# Side-chain recognition between an antibody Fv and a RelE/ParE family toxin

The target was a type II toxin-antitoxin system RelE/ParE family toxin.

Target sequence: MLRELLRLPRPVVERIQQTVESLSLDPRPPGAKKLTAREGYRVRVGNYRILYLVEDKSKLVRIYRLGDRKDVYR

Starting Fv, numbered sequentially along each chain: VH: QVQLVQSGAEVKKPGASVKVSCKGSGYDFRFFTMHWVRQAPGQRLEWIGEINPHYGETKYNQKFKGRVTLTVDISASTAYMELSSLRSEDTAVYYCARDLTLLFASLDIWGQGTLVTVSS VL: DVVMTQSPLSLPVTPGEPASISCRSSQSIPPGDHDNTLNWYLQKPGQSPQLLIVGISNRWSGVPDRFSGSGSGTDFTLKISRVEAEDVGVYYCMQKNKTSVTFGQGTKVEIK

A model of the two together, with the target as the first chain:
């Protein structure tokens, strides 16, 4: 994941950072969608998707996939 | 553009305290951990601590033994470092630096530095 | 605490020649570990430090490809394939773990 993030334009990485941090306050923001074929949720940042899990009891959000919308579900 | 602008140079006597400010602009201050690092003349960079503005969580270099306090004012997009019981060996340039946590503690943007001089 | 030891501490170089800077940590740094990282910084004369290398070997945005990082375990290296006048300054390796951040002593690179 580090090498993938380093290839992105810096403004995009900054938006991804902000999105990830905000999920720990609100794990199901208006743009989040529950996934049907996999466990967890997805949020969008431009052409990118962040796939994550939520543990409501501990307020823990765990990012397990980040990628372009074309590739992230493979 | 993303930048960090620090308060001006300070001259202090031993035993006094100093509070250095660091104002962030061009980004959402809440979502990026702020580090503080100092450099005494001719010496290496030395980490002081970090604060997560979002959670208020802090971590400190134990060398300072409770002499340092890191705070933020989110409404002003400003981080503060206060160092108490100053000694002559605290004379240094003090930097704030933003952490892109997703990129393995990449201190990607640094303030211009604040010279703190401690002398009798 | 992790101790970071750099060598050499002073490195005079002729422009166009290669440079190599060693950094040794007192504890092993596993690759790809978000909680235990190794980065490189350059502090040019009169300036704040600037990020060069992230996670052992990844060049930061805008860093020329003449800079490369490598290493594993406790031994890490920053190389400059051909030193230019703008490369003068002090190079620091930095380690971060869950509790602390530690810098090496610095390596002063200067044109001879």
């Amino acid at each position: 994941m580090l090498r993938e993030l380093l290839r992105l334009p810096r403004p995009v990485v900054e938006r991804i950072q902000q999105t990830v941090e905000s999920l720990s306050l609100d794990p199901r923001p208006p743009g989040a969608k529950k996934l049907t074929a996999r466990e967890g949720y997805r949020v969008r940042v431009g052409n990118y998707r962040i796939l994550y899990l939520v543990e409501d009891k501990s307020k823990l959000v765990r990012i397990y996939r980040l990628g372009d919308r074309k590739d992230v579900y493979r | 553009q993303v930048q960090l602008v620090q308060s001006g140079a300070e001259v202090k006597k031993p035993g006094a305290s100093v509070k250095v400010s660091c104002k962030g602009s061009g980004y959402d201050f809440r979502f990026f951990t702020m580090h503080w690092v100092r450099q005494a003349p001719g010496q290496r960079l030395e980490w002081i601590g970090e604060i997560n503005p979002h959670y208020g969580e802090t971590k400190y270099n134990q060398k300072f033994k409770g002499r340092v306090t890191l705070t933020v004012d989110i409404s002003a997009s400003t981080a503060y470092m206060e160092l108490s019981s100053l000694r002559s060996e605290d004379t240094a340039v003090y930097y704030c630096a933003r952490d892109l946590t997703l990129l393995f503690a990449s201190l990607d943007i640094w303030g211009q530095g604040t010279l703190v001089t401690v002398s009798s | 605490d992790v101790v970071m030891t750099q060598s050499p501490l002073s490195l005079p170089v002729t422009p166009g020649e290669p440079a190599s800077i060693s950094c040794r940590s007192s504890q092993s740094i596993p690759p790809g570990d978000h909680d235990n990282t190794l980065n490189w910084y350059l502090q040019k004369p009169g300036q704040s430090p600037q990020l060069l290398i992230v996670g052992i070997s990844n060049r930061w945005s805008g860093v020329p490809d003449r800079f490369s990082g490598s290493g594993s375990g406790t031994d890490f290296t920053l190389k400059i394939s051909r030193v230019e006048a703008e490369d003068v300054g002090v190079y620091y390796c930095m380690q971060k773990n869950k509790t602390s951040v530690t810098f090496g002593q610095g390596t002063k690179v200067e044109i001879k």

All structures and binding outcomes described here are predictions from modeled complexes, not measurements.

## The heavy-chain loops and light-chain CDR-L2

With heavy-chain Asn52Arg, the Fv was predicted to rank above the starting design as a binder. Asn52, in CDR-H2, had only grazed target Glu21, whereas the longer, positively charged arginine formed a salt bridge with this helical residue. An unfavorable approach between heavy-chain Asp108 and target Glu14 also disappeared, although the new charge pair was the most direct explanation. The variant became the parent, meaning the best design so far and the basis for the next comparison.

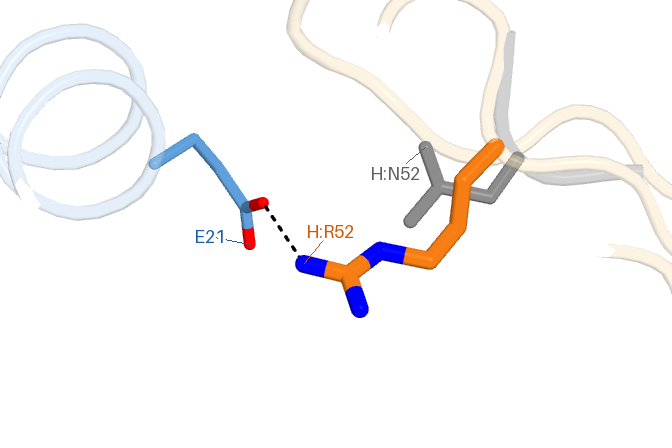
Heavy-chain Asn52Arg beside target Glu21, with the old side chain in gray, the new one in orange and the target in blue. In every panel, a dashed line is a polar contact in that particular model; a bond that most other predictions lack is treated as absent in the text.

Heavy-chain Phe32Trp + light-chain Ser61Trp appeared beneficial to modeled binding. In CDR-H1, Trp32 kept the phenylalanine's packing against target Glu14 and Gln17, and added both packing and a hydrogen bond with Gln18. In CDR-L2, Ser61 had scarcely reached target Arg10. Trp61 lay against target Leu6, Arg10 and Val13 and hydrogen-bonded to the backbone of Leu6 and Leu8. Tryptophan combines a broad ring with a hydrogen-bond donor, which plausibly suited both sites, but this variant could not apportion the credit. Both substitutions were carried forward.

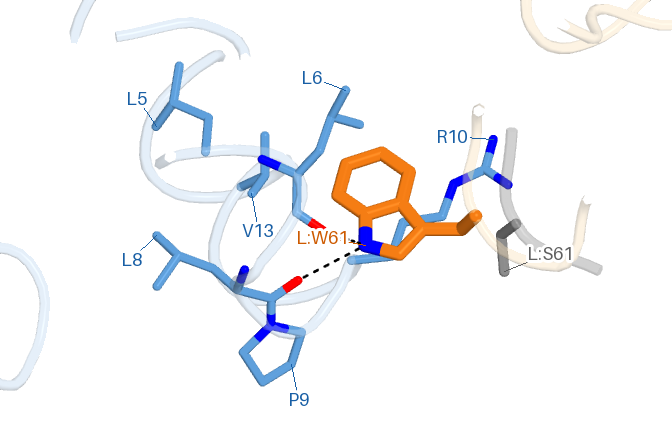
Light-chain Ser61Trp with target Leu6, Leu8, Arg10 and Val13.

Set against the parent, heavy-chain Asp28Asn + Ile109Val was predicted to be an equivalent binder. In CDR-H1, the backbone of Asp28 had hydrogen-bonded to target Gln18, which Asn28 merely brushed. Position 109 in CDR-H3 stayed at the fringe of target Arg10 with either side chain. Neither contact seemed to contribute much, and the parent was kept.

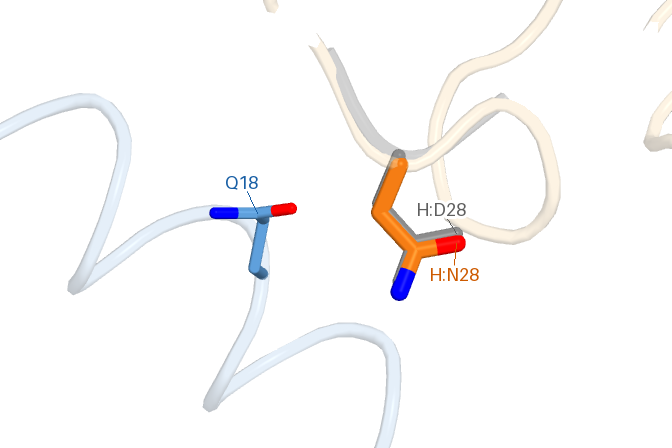
Heavy-chain Asp28Asn near target Gln18.

Heavy-chain Asp99Ala + light-chain Trp61Ser counted as a loss for predicted binding and was set aside. Position 99 in CDR-H3 made only glancing contact with target Gln17 before and after. The return to Ser61, however, removed the hydrogen bonds to the target backbone and the packing against Leu6, Arg10 and Val13. That was the more visible cause, although a structural role for Asp99 could not be excluded.

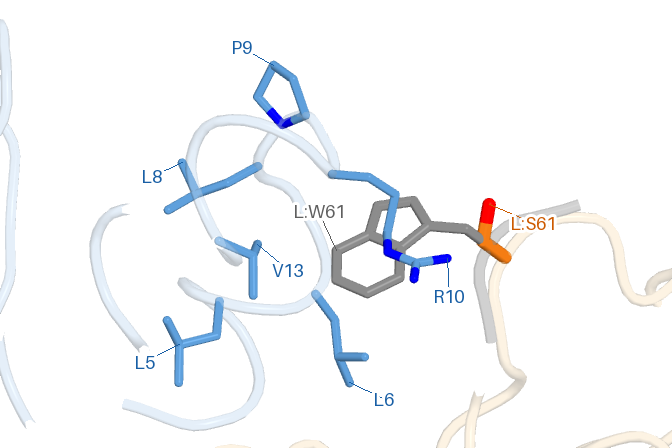
Light-chain Trp61Ser with target Leu6, Leu8, Arg10 and Val13.

Heavy-chain Arg98Lys gave a worse binder in the model. Arg98, at the base of CDR-H3, had formed a salt bridge with target Glu14 while lying close to the like-charged target Arg10. Lysine kept the charge but made no persistent contact with the target. The bridge therefore seemed to need the reach and broad guanidinium group of arginine, which was retained.

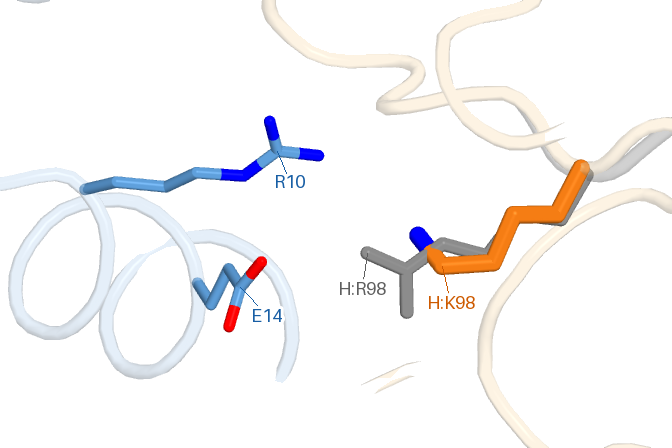
Heavy-chain Arg98Lys with target Arg10 and Glu14.

With heavy-chain Trp32Asn, the Fv was expected to rank below the parent as a binder. The small amide hardly reached target Gln17 and gave up the ring's packing across Glu14, Gln17 and Gln18, along with the hydrogen bond to Gln18. A polar group was apparently of little use here without the size to span the helix surface. Trp32 stayed.

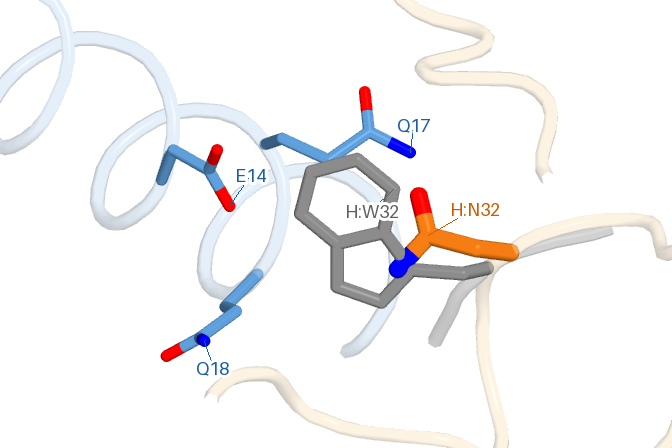
Heavy-chain Trp32Asn with target Glu14, Gln17 and Gln18.

## The rim of the interface

Light-chain Asn58Tyr appeared inconsequential for predicted binding. Asn58 in CDR-L2 already rested against target Leu2 and Leu6, and tyrosine extended the contact to Arg3. Neither this added surface nor new hydrogen bonds from the heavy chain brought a net benefit, and the substitution was not kept.

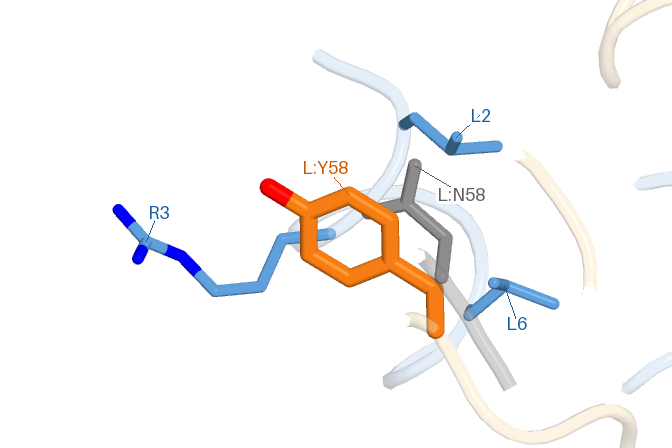
Light-chain Asn58Tyr with target Leu2, Arg3 and Leu6.

The heavy-chain Tyr55Ile variant, compared with the parent, was a stronger predicted binder. Tyr55 in CDR-H2 had lain against target Ser24 and hydrogen-bonded to its backbone, while isoleucine made no lasting target contact, so the position's own contacts did not explain the gain. Nearby, heavy-chain His54 acquired packing against target Glu21 and a hydrogen bond to Ser24. The backbone of heavy-chain Thr101 also bonded to target Gln17. The benefit may have been indirect, though both hydrogen bonds had appeared with light-chain Asn58Tyr to no effect. This variant became the parent.

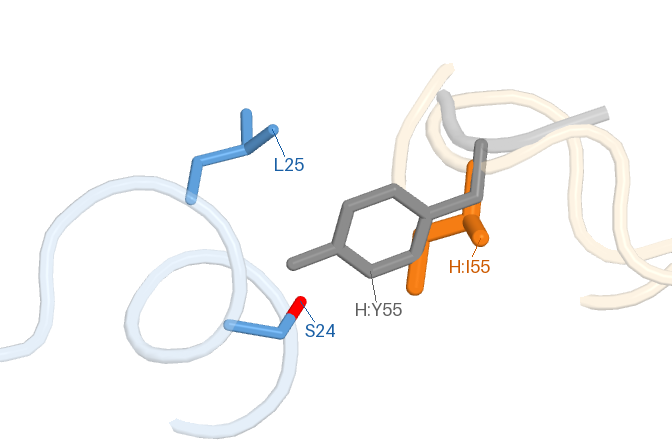
Heavy-chain Tyr55Ile with target Ser24 and Leu25.

Light-chain Gly55Ala could be called neutral for modeled binding. This CDR-L2 position only skimmed target Leu2, and adding a methyl group did not change that. Glycine was retained.

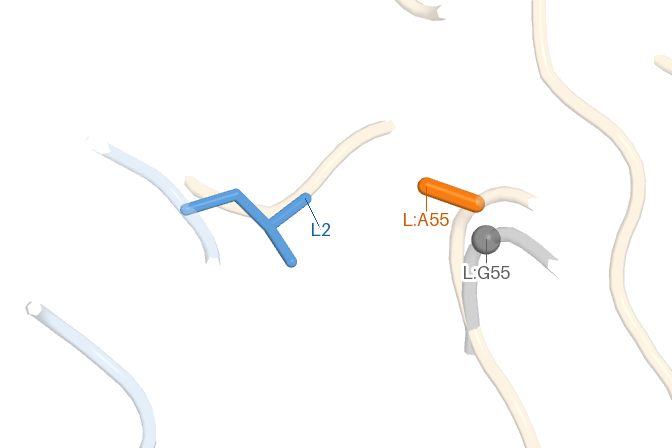
Light-chain Gly55Ala near target Leu2.

Heavy-chain Asp28Leu brought essentially no change in predicted binding. Leucine preserved the hydrogen bond from its own backbone to target Gln18 and added packing against that residue. As the earlier asparagine variant had suggested, the negative charge at position 28 seemed dispensable. The parent was unchanged.

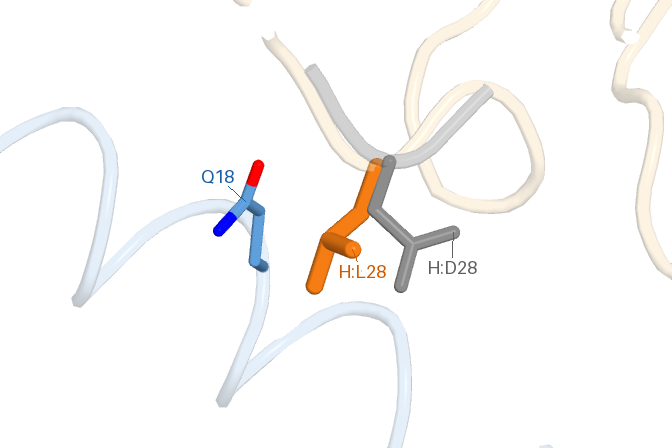
Heavy-chain Asp28Leu beside target Gln18.

With light-chain Gly55Tyr, the Fv ranked alongside the parent in predicted binding. Unlike glycine or alanine, the ring was large enough to settle against target Leu2. As at light-chain position 58, more contact with the target's N-terminal end seemed to offer little, and the substitution was not adopted.

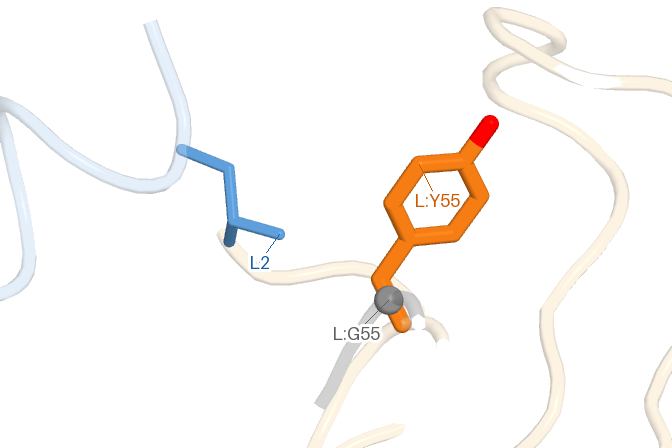
Light-chain Gly55Tyr beside target Leu2.

Heavy-chain Asp108Ser appeared to make little difference to computed binding. Asp108 in CDR-H3 had formed a salt bridge with target Arg10 but also sat near the negative target Glu14. Serine replaced the bridge with a hydrogen bond and removed the repulsion. The two effects probably offset each other, and Asp108 remained.

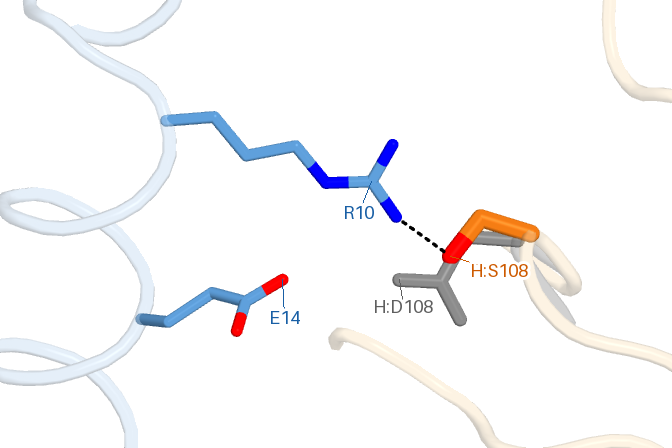
Heavy-chain Asp108Ser with target Arg10 and Glu14.

## In and around CDR-H1 and CDR-L2

Relative to the parent, heavy-chain Tyr27Ser was predicted to be a weaker binder and was dropped. Neither side chain made more than marginal contact with the target, but the rest of CDR-H1 loosened its hold. Asp28 lost its backbone hydrogen bond to target Gln18, Phe31 its packing against target Leu25, and Trp32 its packing against target Glu14. The tyrosine probably braced the loop that presented these residues.

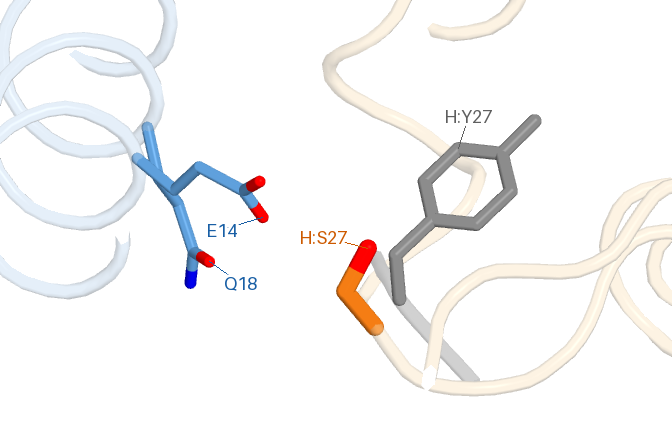
Heavy-chain Tyr27Ser with target Glu14 and Gln18.

Light-chain Val54Tyr + Asn58Tyr counted as a setback for modeled binding, and neither substitution was kept. Tyr58 made the same contacts as before, while framework position 54 shifted its packing from target Leu2 to Leu6. That leucine lost its packing with heavy-chain Leu103 and light-chain Trp60, and its backbone hydrogen bond with light-chain Trp61. Because Asn58Tyr alone had been neutral in an earlier parent, crowding by Tyr54, alone or together with Tyr58, was the likely cause.

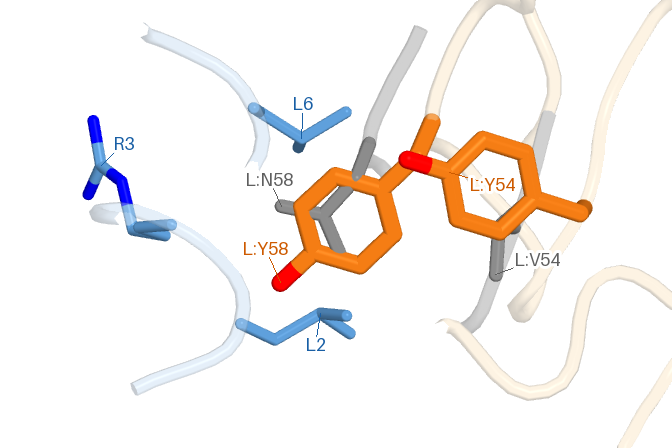
Light-chain Val54Tyr + Asn58Tyr with target Leu2, Arg3 and Leu6.

Heavy-chain Tyr27Pro + Phe31Trp gave a worse predicted binder. Trp31 reproduced the phenylalanine's backbone hydrogen bond to target Gln17 and its packing against Gln18, Glu21, Ser22 and Leu25. Pro27 had no stable target contact, heavy-chain Asp28 lost its bond to target Gln18, and heavy-chain Trp32 lost its packing against target Glu14 and Gln17. The resemblance to Tyr27Ser pointed to a disturbed loop, although the two substitutions were not tested separately. The parent was kept.

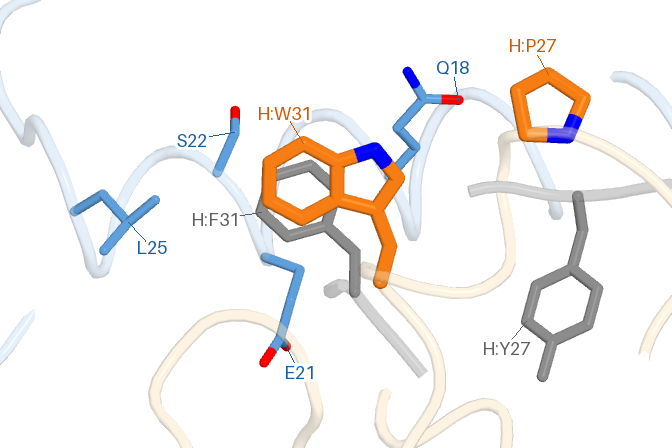
Heavy-chain Tyr27Pro + Phe31Trp with target Gln18, Glu21, Ser22 and Leu25.

With heavy-chain Phe31Tyr, expected binding was level with that of the parent. Tyrosine kept the backbone hydrogen bond and the packing along the helix, except at target Leu25, which heavy-chain Ile55 now contacted instead. The site seemed to accept either ring, and Phe31 stayed.

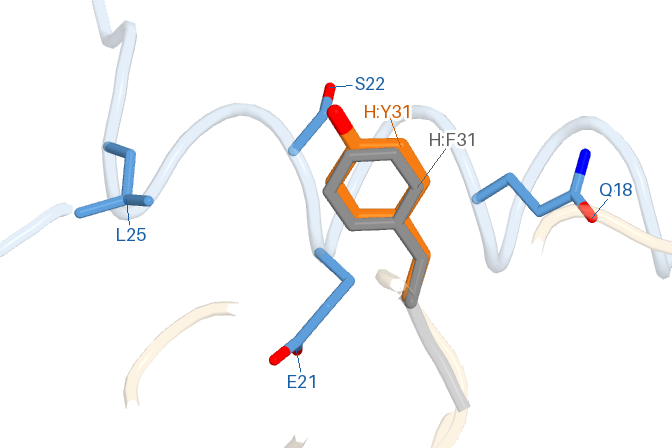
Heavy-chain Phe31Tyr with target Gln18, Glu21, Ser22 and Leu25.

Light-chain Trp61Val appeared detrimental to predicted binding. Valine only brushed target Arg10, losing the packing against Leu6, Arg10 and Val13 and the hydrogen bonds to the backbone of Leu6 and Leu8. This variant isolated position 61 and suggested that a small hydrophobic group could not replace the reach and donor NH of the indole. Trp61 was retained.

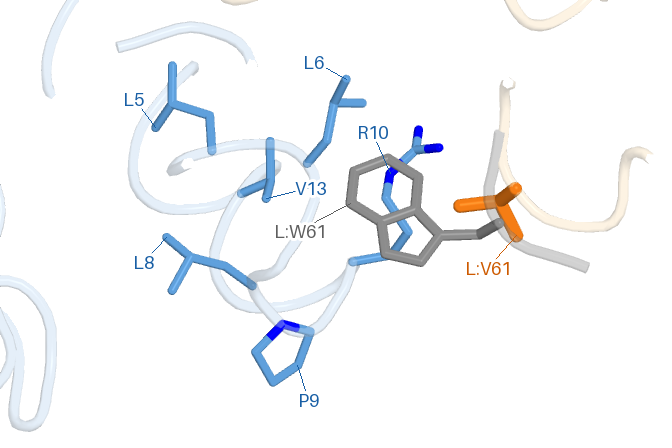
Light-chain Trp61Val with target Leu6, Leu8, Arg10 and Val13.

## The tip of CDR-H3

Set against the parent, heavy-chain Leu102Tyr was computed to be a weaker binder. Leu102 had nestled against target Leu5 and Ile16. Tyrosine kept the backbone hydrogen bond to target Gln17 but lay against Val20 and Ile63 instead, bonding to the backbone of Ile63. Although heavy-chain Leu103 and Phe104 gained contacts, Leu100 in the same loop lost target Val13. The hydrogen bonds from heavy-chain Trp32 to target Gln18 and from the heavy-chain Thr101 backbone to target Gln17 also disappeared. The larger ring probably shifted the loop at a cost its new contacts did not repay, and it was not adopted.

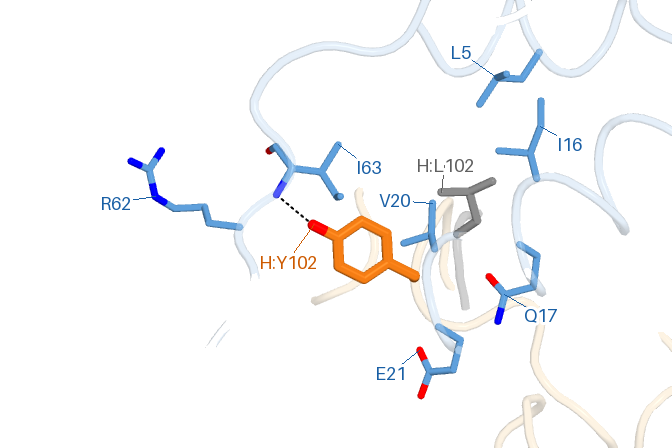
Heavy-chain Leu102Tyr with target Leu5, Ile16, Gln17, Val20 and Ile63.

## The interface as a whole

The best design carried heavy-chain Phe32Trp + Asn52Arg + Tyr55Ile and light-chain Ser61Trp. It ranked far above the starting Fv in predicted binding, and its interface was modeled with moderate confidence.

Final Fv: VH: QVQLVQSGAEVKKPGASVKVSCKGSGYDFRFWTMHWVRQAPGQRLEWIGEIRPHIGETKYNQKFKGRVTLTVDISASTAYMELSSLRSEDTAVYYCARDLTLLFASLDIWGQGTLVTVSS VL: DVVMTQSPLSLPVTPGEPASISCRSSQSIPPGDHDNTLNWYLQKPGQSPQLLIVGISNRWWGVPDRFSGSGSGTDFTLKISRVEAEDVGVYYCMQKNKTSVTFGQGTKVEIK

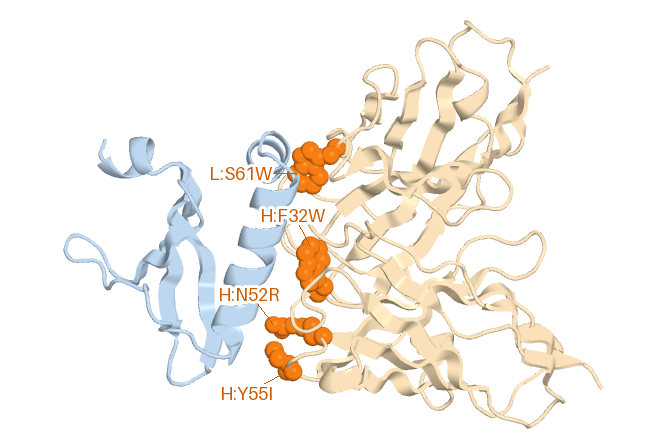
The whole final complex, with the target in pale blue, the binder in pale orange and the side chains that differ from the start as orange spheres.

Along the target helix from Arg10 to Leu25, the predictions favored arginines at heavy-chain positions 52 and 98, paired with target Glu21 and Glu14 respectively. They also favored tryptophan at heavy-chain position 32, beside phenylalanine or tyrosine at 31. The hydrophobic patch of target Leu2, Leu5, Leu6, Val13 and Ile16 was served by heavy-chain Leu102 and Leu103 and light-chain Trp60 and Trp61, the last also bonding to the target backbone. Two heavy-chain preferences seemed indirect: tyrosine at 27 and isoleucine over tyrosine at 55.

The predictions argued against shrinking heavy-chain Trp32 or light-chain Trp61, exchanging heavy-chain Arg98 for lysine, or placing tyrosine at heavy-chain position 102 and probably at light-chain position 54. Extra contact at the rim, through heavy-chain position 28 or light-chain positions 55 and 58, was tolerated but brought no predicted gain.